# Reshaping a minibinder against a helix-turn-helix protein

The starting design was a helical minibinder of 68 residues, set against a DNA-binding helix-turn-helix protein from unclassified Erysipelotrichaceae, or possibly one domain of it. All structures and binding outcomes described here were predicted by a model, not measured.

Target sequence: MRQRTKHPATELTGMKLRELREKAGMTLRELANRSMIDFTYIKKIELGVSDPSIITLDILLQAMDLNLQDFFDSEYEYNFLQIEGNSEKNDI

Starting binder: MDEEIIKKIKDALEYLEKNGAYEYVSIVQHFFQEILSDPGIDEKFRRSLIQFLLSILEDAIEKVKEKQ

Structure prediction before any mutation:
């Protein structure tokens, strides 16, 4: 079995989205109002329960004055990149 | 069909995974598969998204090489 991340991609997506929203100082209600996407759906996305399309993700990001490049940025601040060699362990 | 670009994306994901970028690869691979398979994405937009994915992966590879 190849190495796996600690969390599935849907959970990682939701965690990143929540981080960006909180850094923007925005509540779930405010994001829902600006994006015109249902509050409950956004909450499920952030919890990793719902898997957003790339189009839905882009809409949510634009409501935060961000774009897909900000989401997929490999820079430290968004920190999805891990370098092998110092990994504590590989998940199963 | 843009088989060349798709192959470059697959090769980039493999390189990044072998170099420890497991969470980044997991997310990018997830959306890459959606972009390839979603009939709701018009062809011009799909092509733009594929080129965008290649661009961000090339940036990520550069950063991985800088840290090595």
């Amino acid at each position: 079995m190849r190495q796996r991340t600690k969390h599935p991609a849907t959970e990682l997506t939701g965690m990143k989205l929540r981080e960006l929203r909180e850094k923007a100082g925005m509540t779930l209600r405010e994001l829902a109002n600006r994006s015109m996407i249902d509050f409950t759906y956004i909450k499920k996305i952030e919890l990793g329960v719902s898997d957003p399309s790339i189009i839905t993700l882009d809409i949510l990001l634009q409501a935060m004055d961000l774009n897909l490049q900000d989401f997929f940025d490999s820079e430290y601040e968004y920190n999805f990149l891990q370098i092998e060699g110092n990994s504590e362990k590989n998940d199963i | 069909m843009d088989e060349e670009i798709i192959k470059k994306i697959k090769d980039a994901l493999e390189y990044l995974e072998k170099n420890g970028a497991y969470e980044y690869v997991s997310i990018v691979q997830h959306f890459f598969q959606e972009i390839l398979s979603d009939p709701g994405i018009d062809e011009k937009f799909r092509r733009s998204l594929i080129q965008f994915l290649l661009s961000i992966l090339e940036d990520a590879i550069e950063k991985v090489k800088e840290k090595q």

The binder faced the target with its second and third helices. On helix 2, Glu23 and Ile27 met target Leu12, while Phe31 lay among target Thr13, Ile54, Leu57 and Phe72. Binder His30 hydrogen-bonded to target Asp51, and binder Tyr24 and Glu34 to the target backbone at Phe72 and Ile54, respectively. From helix 3, Phe45 and Leu49 reached target Ile55 and Ile54, Phe52 and Ile56 touched target Phe72, and Lys63 rested against target Glu75.

Each mutant was built from and compared with the template, meaning the best design so far.

## 1. p.Glu17Asp + p.Phe31Met + p.Lys67Tyr

Predicted affinity for p.Glu17Asp + p.Phe31Met + p.Lys67Tyr was severely compromised. The model could no longer place the binder reliably. Of the replaced residues, only Phe31 had made steady contact, so exchanging its rigid ring for a flexible chain was the likeliest cause, though it was not tested alone.

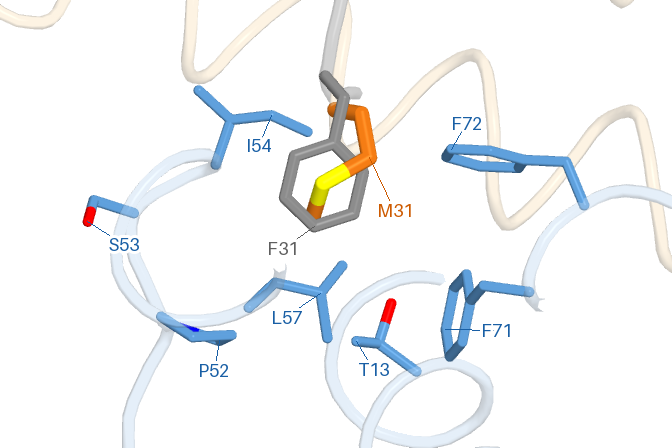
Binder p.Phe31Met near target Thr13, Ile54, Leu57 and Phe72, with the old side chain gray, the new one orange and target residues blue. Throughout, dashed lines are the polar contacts of just the one model drawn; the discussion ignores those that don't recur across predictions.

## 2. p.Phe31Gly + p.Phe45Tyr

Relative to the template, p.Phe31Gly + p.Phe45Tyr was predicted to bind far worse. No dependable complex emerged. Glycine would leave the space of the binder's Phe31 ring empty, while tyrosine added a hydroxyl to the ring beside target Ile55. The first seemed more disruptive, but their effects were not separated.

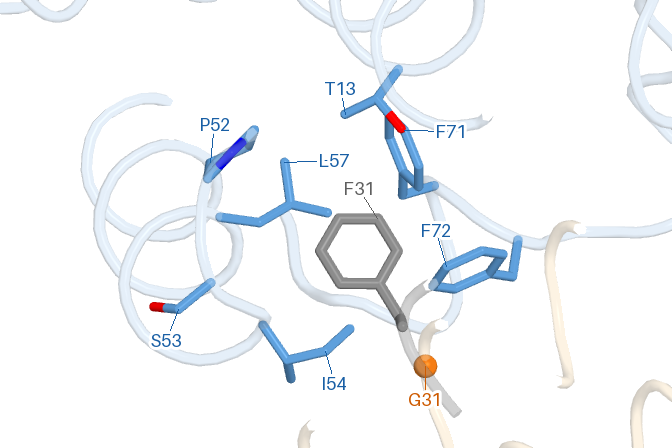
Binder p.Phe31Gly amid target Thr13, Ile54, Leu57 and Phe72.

## 3. p.Lys18Gln + p.Tyr22Phe + p.His30Thr

When p.Lys18Gln + p.Tyr22Phe + p.His30Thr was introduced, the computed verdict was a large impairment. The binder's placement became uncertain. Its Lys18 had lacked a steady partner, and its Tyr22 had only grazed target Thr5 and Glu84. Binder His30, however, had touched target Ala9 and bonded to Asp51, which a shorter threonine might not reach.

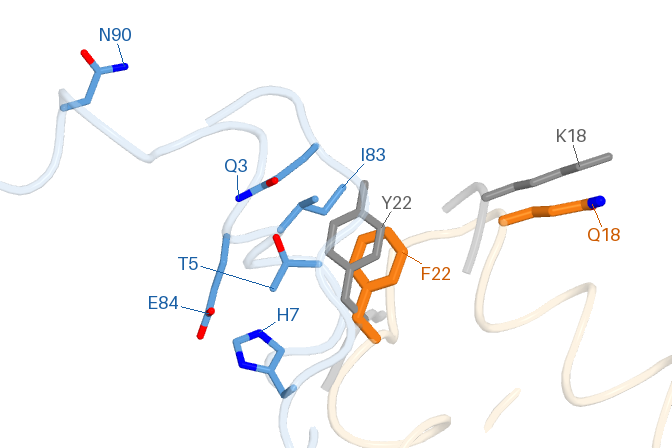
Binder p.Tyr22Phe and p.Lys18Gln with target Thr5, His7, Ile83 and Glu84.

## 4. p.Gly20Pro + p.Ala60Tyr

For p.Gly20Pro + p.Ala60Tyr, the model expected binding to fall. Binder Tyr60 settled against target Ser74, which alanine had merely brushed, but binder Tyr24 lost that same partner. In the binder's loop, Pro20 gave up glycine's faint contact with target Ile83. Either competition for target Ser74 or a stiffened loop could have been responsible.

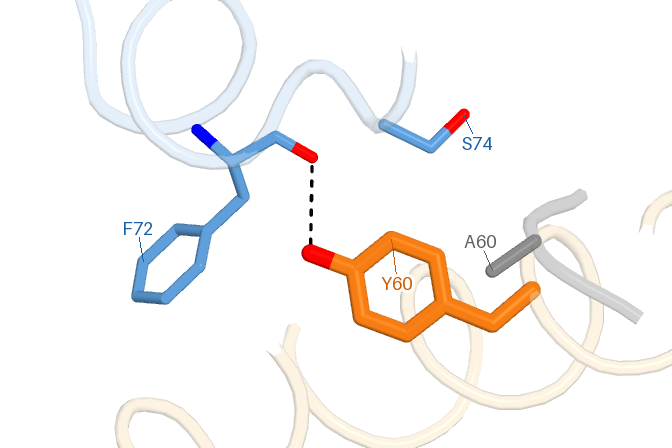
Binder p.Ala60Tyr beside target Phe72 and Ser74.

## 5. p.Ala21Leu + p.His30Ser + p.Phe31Ile

In predicted binding, p.Ala21Leu + p.His30Ser + p.Phe31Ile was far inferior to the template. The model found no convincing arrangement. Binder Ala21 had made no steady contact, but the other replacements disturbed adjacent interface residues on helix 2. Serine may have fallen short of target Asp51, and branched isoleucine, though hydrophobic, may have mimicked a flat ring poorly.

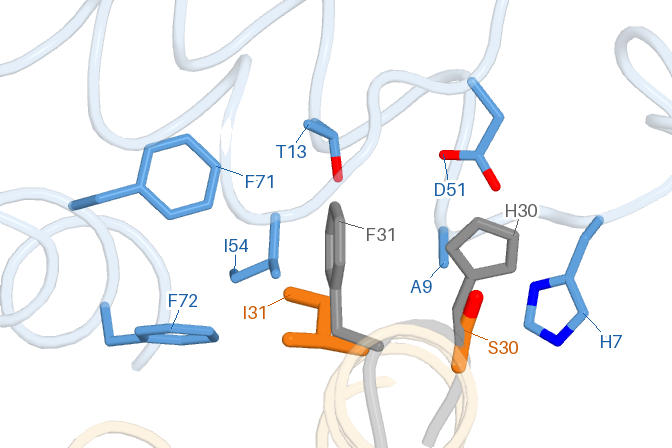
Binder p.Phe31Ile and p.His30Ser with target Ala9, Asp51, Ile54 and Phe72.

## 6. p.Asn19Glu

The modelled affinity of p.Asn19Glu was compromised. Neither side chain at this helix 1 position touched the target steadily, so contacts did not explain the loss. The added negative charge may have been unwelcome near an acidic stretch of the target.

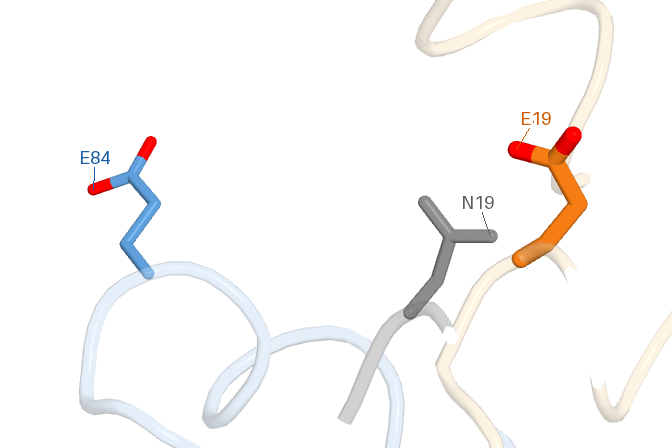
Binder p.Asn19Glu shown with target Glu84.

## 7. p.Lys63Tyr + p.Val64Glu

Compared with the template, p.Lys63Tyr + p.Val64Glu was expected to bind worse. Binder position 63 lost contact with target Glu75, while position 64 had no steady partner before or after. The binder shifted, and its Tyr24 traded target Ser74 for Tyr76. Removing a positive charge and adding a negative one plausibly suited this acidic loop badly.

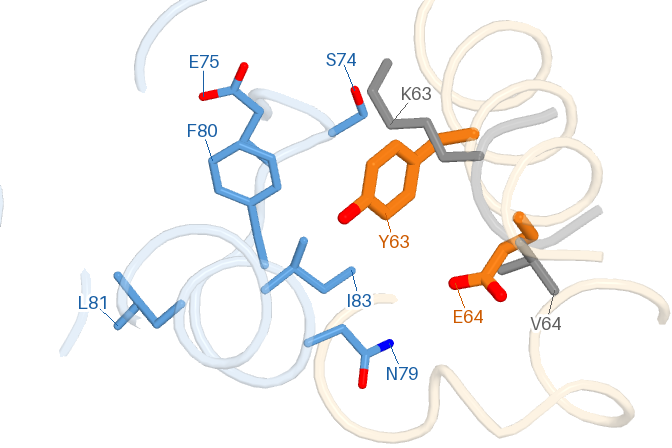
Binder p.Lys63Tyr and p.Val64Glu with target Ser74, Glu75 and Phe80.

## 8. p.Glu23Asn + p.Ile27Val + p.Phe45Tyr

With p.Glu23Asn + p.Ile27Val + p.Phe45Tyr introduced, the predicted verdict was improvement, and this mutant replaced the starting design as the template. Binder Asn23 and Val27 both kept contact with target Leu12, though the smaller valine exchanged target Phe71 and Phe72 for Phe80. Binder Tyr45 hydrogen-bonded to target Asp58, whereas phenylalanine had leaned on Ile55. The new bond or the reduced negative charge might have helped, but no replacement could be credited alone.

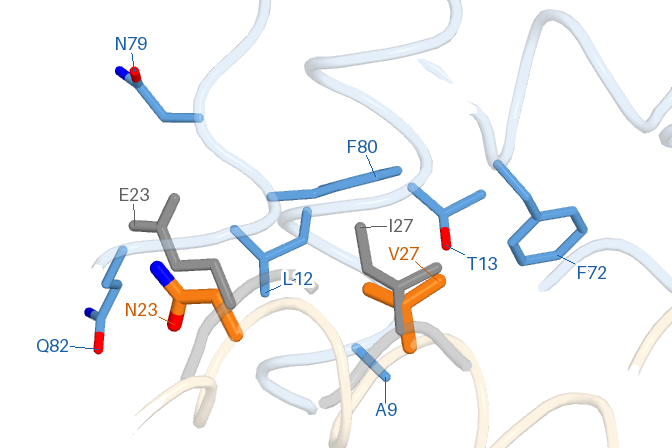
Binder p.Ile27Val and p.Glu23Asn with target Leu12, Phe72 and Phe80.

## 9. p.Phe52Ile

The model expected binding to drop with p.Phe52Ile. On helix 3, the binder's ring had spanned target Leu68, Gln69 and Phe72, whereas isoleucine scarcely reached Gln69. Binder Ile56 picked up a contact with that glutamine, apparently too little to make up for the broad aromatic surface.

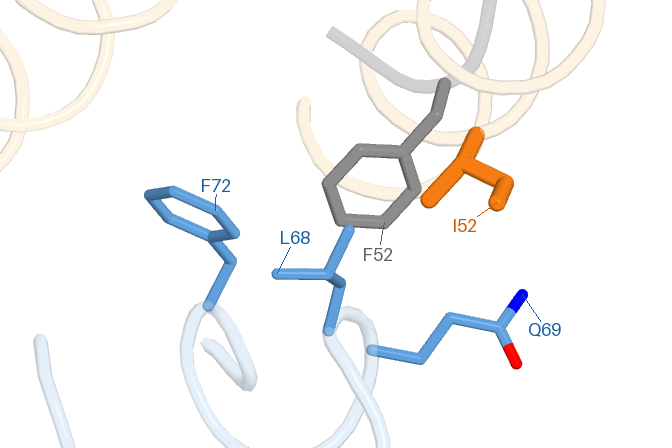
Binder p.Phe52Ile facing target Leu68, Gln69 and Phe72.

## 10. p.Phe31Val + p.Leu49Ile + p.Ile56Val

In modelled binding, p.Phe31Val + p.Leu49Ile + p.Ile56Val left the binder far inferior to the template. It could not be positioned with confidence. All three original residues had touched target Ile54, Phe72 or both, so shrinking or reshaping them together probably spoiled the hydrophobic fit.

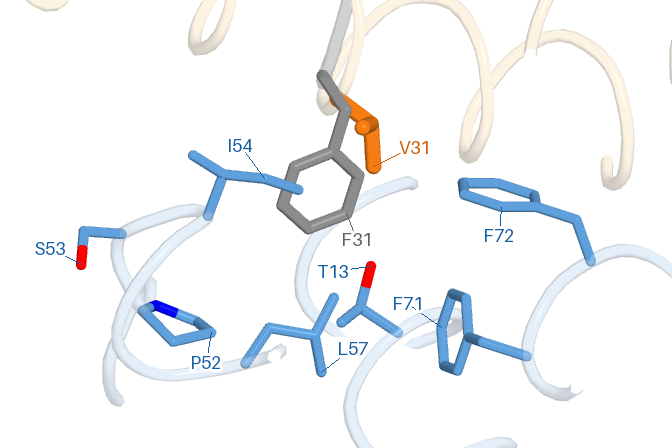
Binder p.Phe31Val among target Thr13, Ile54, Leu57 and Phe72.

## 11. p.Ala21Lys

Predicted affinity improved with p.Ala21Lys, which was carried into the template. Alanine in this binder loop had only skimmed target Leu81, but the longer lysine donated a hydrogen bond to the backbone of target Ser74. Elsewhere, binder Asn23 gained target Tyr78, binder Tyr24 gained target Asp73, and binder Lys67 formed a salt bridge with target Glu75. The benefit may therefore have been spread along this target loop.

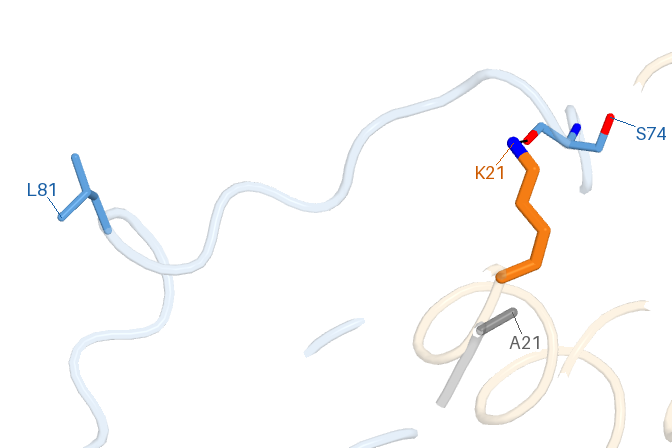
Binder p.Ala21Lys with target Ser74 and Leu81.

## 12. p.Val27Arg + p.Tyr45Lys

Against the new template, p.Val27Arg + p.Tyr45Lys was predicted to bind worse. Binder Val27 had touched target Leu12, Phe71 and Tyr78. Arginine instead met target Ala9 and Phe80, hydrogen-bonded to Thr13 and formed a salt bridge with Asp51. Binder Lys45 replaced the hydrogen bond to target Asp58 with another salt bridge.

The binder shifted, gaining contacts with target Leu81 and Glu84, but its Asn23 left target Leu12 and Tyr78, and its Tyr24 lost the bond to target Phe72. The new charge pairs perhaps failed to repay those losses and the cost of shedding water.

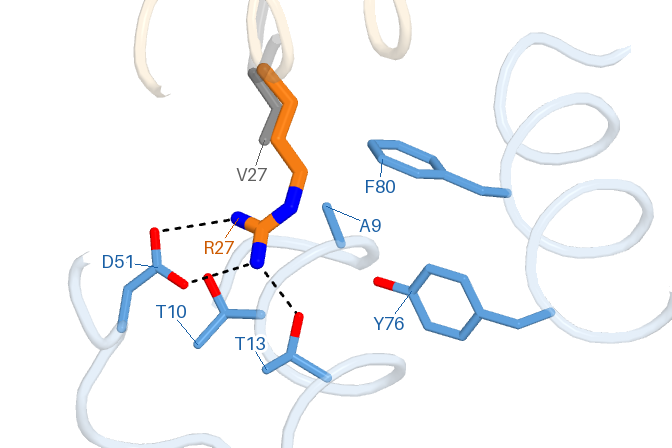
Binder p.Val27Arg with target Ala9, Thr13, Asp51 and Phe80, the old binder superimposed on the new pose.

## 13. p.Lys21Arg + p.Phe31Ala + p.Ile41Ala

Introducing p.Lys21Arg + p.Phe31Ala + p.Ile41Ala brought a computed verdict of severe impairment. No trustworthy placement remained. Binder Lys21 had bonded to target Ser74, and binder Ile41 had lightly touched target Ile54 and Ile55. Either change could have mattered, although earlier mutants pointed toward removal of the binder's Phe31 ring.

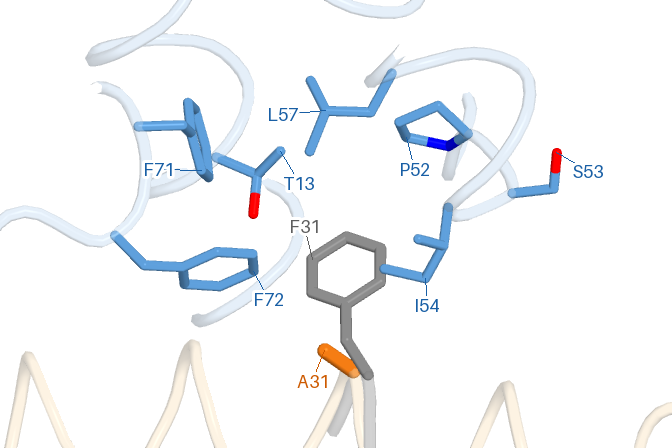
Binder p.Phe31Ala near target Thr13, Ile54, Leu57 and Phe72.

## 14. p.Gly40Leu + p.Ile56Asn

For p.Gly40Leu + p.Ile56Asn, the model expected binding to rise, and both replacements joined the template. Binder Asn56 stayed against target Phe72 and added a hydrogen bond to its backbone, which an isoleucine side chain cannot make. Binder loop position 40 still had no steady partner.

Binder Tyr24 lost its hold on target Phe72, while binder Val27 gained contact there. Binder Glu17 also formed a salt bridge with target Lys6, and binder Ser26 bonded to the backbone of target His7. Asparagine offered the more direct explanation, but an effect of leucine on the loop remained possible.

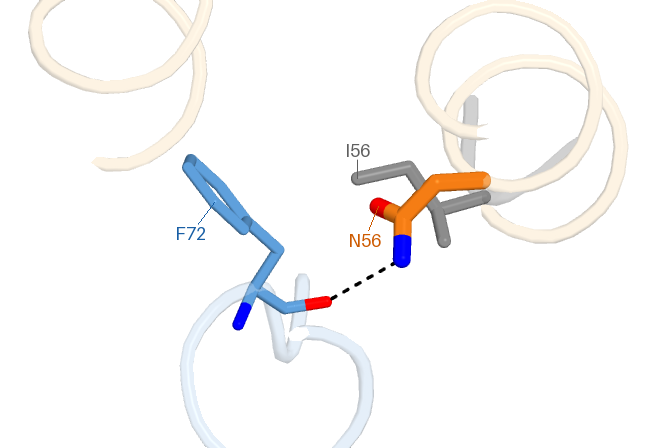
Binder p.Ile56Asn beside target Phe72.

## 15. p.Phe31Ser

In expected binding, p.Phe31Ser made the binder far inferior to the template. With a small polar side chain replacing the ring that had met target Thr13, Ile54, Leu57 and Phe72, the model could not settle on a complex. As a lone replacement, this gave the clearest evidence that the interface depended on binder position 31.

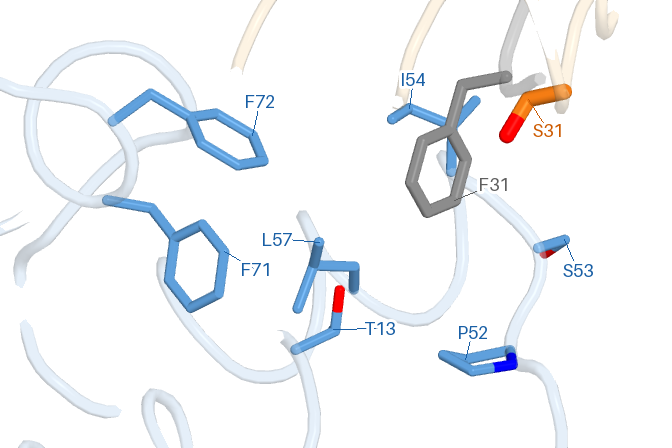
Binder p.Phe31Ser amid target Thr13, Ile54, Leu57 and Phe72.

## 16. p.Phe31Tyr + p.Ser37Thr + p.Ile41Leu

Computed affinity for p.Phe31Tyr + p.Ser37Thr + p.Ile41Leu was essentially unaltered, and the template stayed. Binder Tyr31 preserved the ring's contacts and added a hydrogen bond to the backbone of target Pro52. Binder Leu41 sat more firmly against target Ile55, while binder position 37 remained without a steady partner. Tyrosine seemed tolerated in this combination, but the extra contacts brought no net gain.

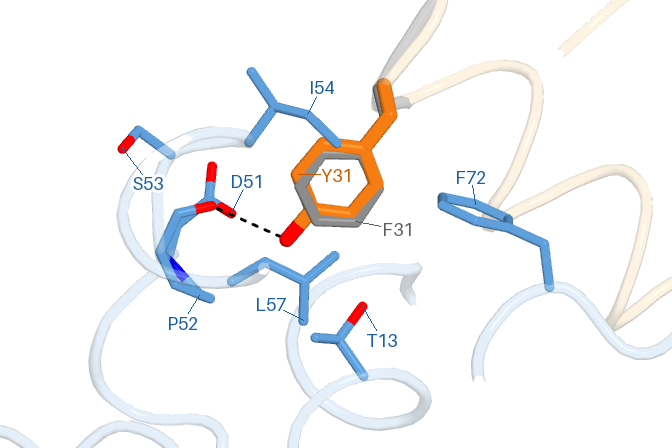
Binder p.Phe31Tyr with target Thr13, Pro52, Ile54 and Phe72.

## 17. p.Phe31Tyr + p.Lys63Arg

Relative to the template, p.Phe31Tyr + p.Lys63Arg was predicted to bind far worse. Binder Tyr31 made the same contacts as in the preceding mutant. Where lysine had simply rested on target Glu75, binder Arg63 added salt bridges to target Asp73 and Glu75 and a hydrogen bond to Ser74.

Binder Tyr24 regained its bond to the backbone of target Phe72 but lost Asp73, and both it and binder Val27 reached target Tyr78. Meanwhile, binder Val27 and Phe52 lost contact with target Phe72. Arginine may have favored polar contacts at the expense of hydrophobic ones, though it was never tested alone.

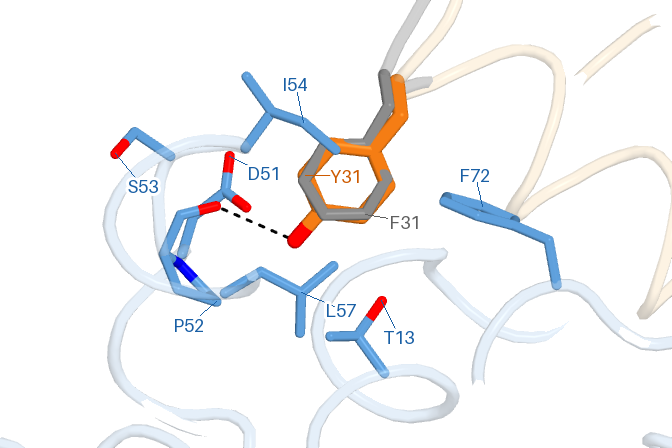
Binder p.Phe31Tyr near target Pro52, Ile54, Leu57 and Phe72.

## The final design and what the predictions favor

The best design was mutant 14, predicted to bind far better than the start. It carried p.Ala21Lys + p.Glu23Asn + p.Ile27Val + p.Gly40Leu + p.Phe45Tyr + p.Ile56Asn.

Final binder: MDEEIIKKIKDALEYLEKNGKYNYVSVVQHFFQEILSDPLIDEKYRRSLIQFLLSNLEDAIEKVKEKQ

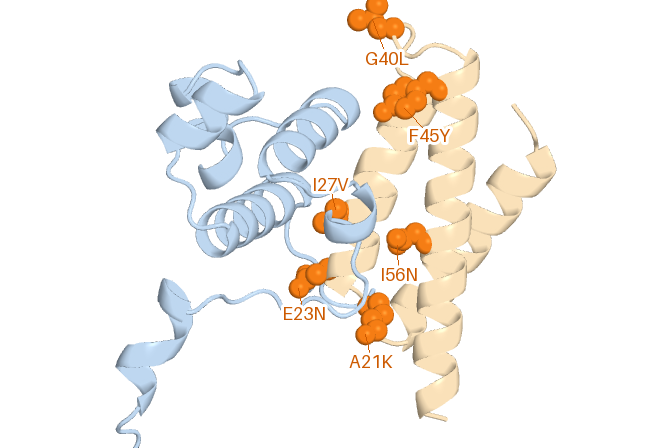
The whole final complex, with the target pale blue, the binder pale orange and side chains that differ from the start as orange spheres.

The predictions favored a binder that covered the target's hydrophobic surface around Ile54, Leu57 and Phe72 with aromatic rings. Binder position 31 mattered most: every mutant lacking a ring there lost a reliable placement, and tyrosine showed no advantage over phenylalanine. Binder position 52 likewise preferred phenylalanine to isoleucine. Smaller hydrophobic residues at binder positions 27, 28, 35 and 49 completed the patch.

Around it, the favored binder offered hydrogen bonds, from His30 to target Asp51 and from Ser26, Glu34 and Asn56 to the target backbone. Lysine helped on its own at binder position 21, whereas Asn23 and Tyr45 were supported only as part of a group. The bonds first made by binder Lys21 and Tyr45 were not among the final design's steady contacts.

The predictions argued against small or nonaromatic residues at binder position 31 and glutamate at 19. Less directly, they discouraged shortening binder His30, replacing Lys63, or putting positive charges at 27 and 45 together. Extra salt bridges offered no predicted advantage when they came with lost contacts on target Leu12 or Phe72.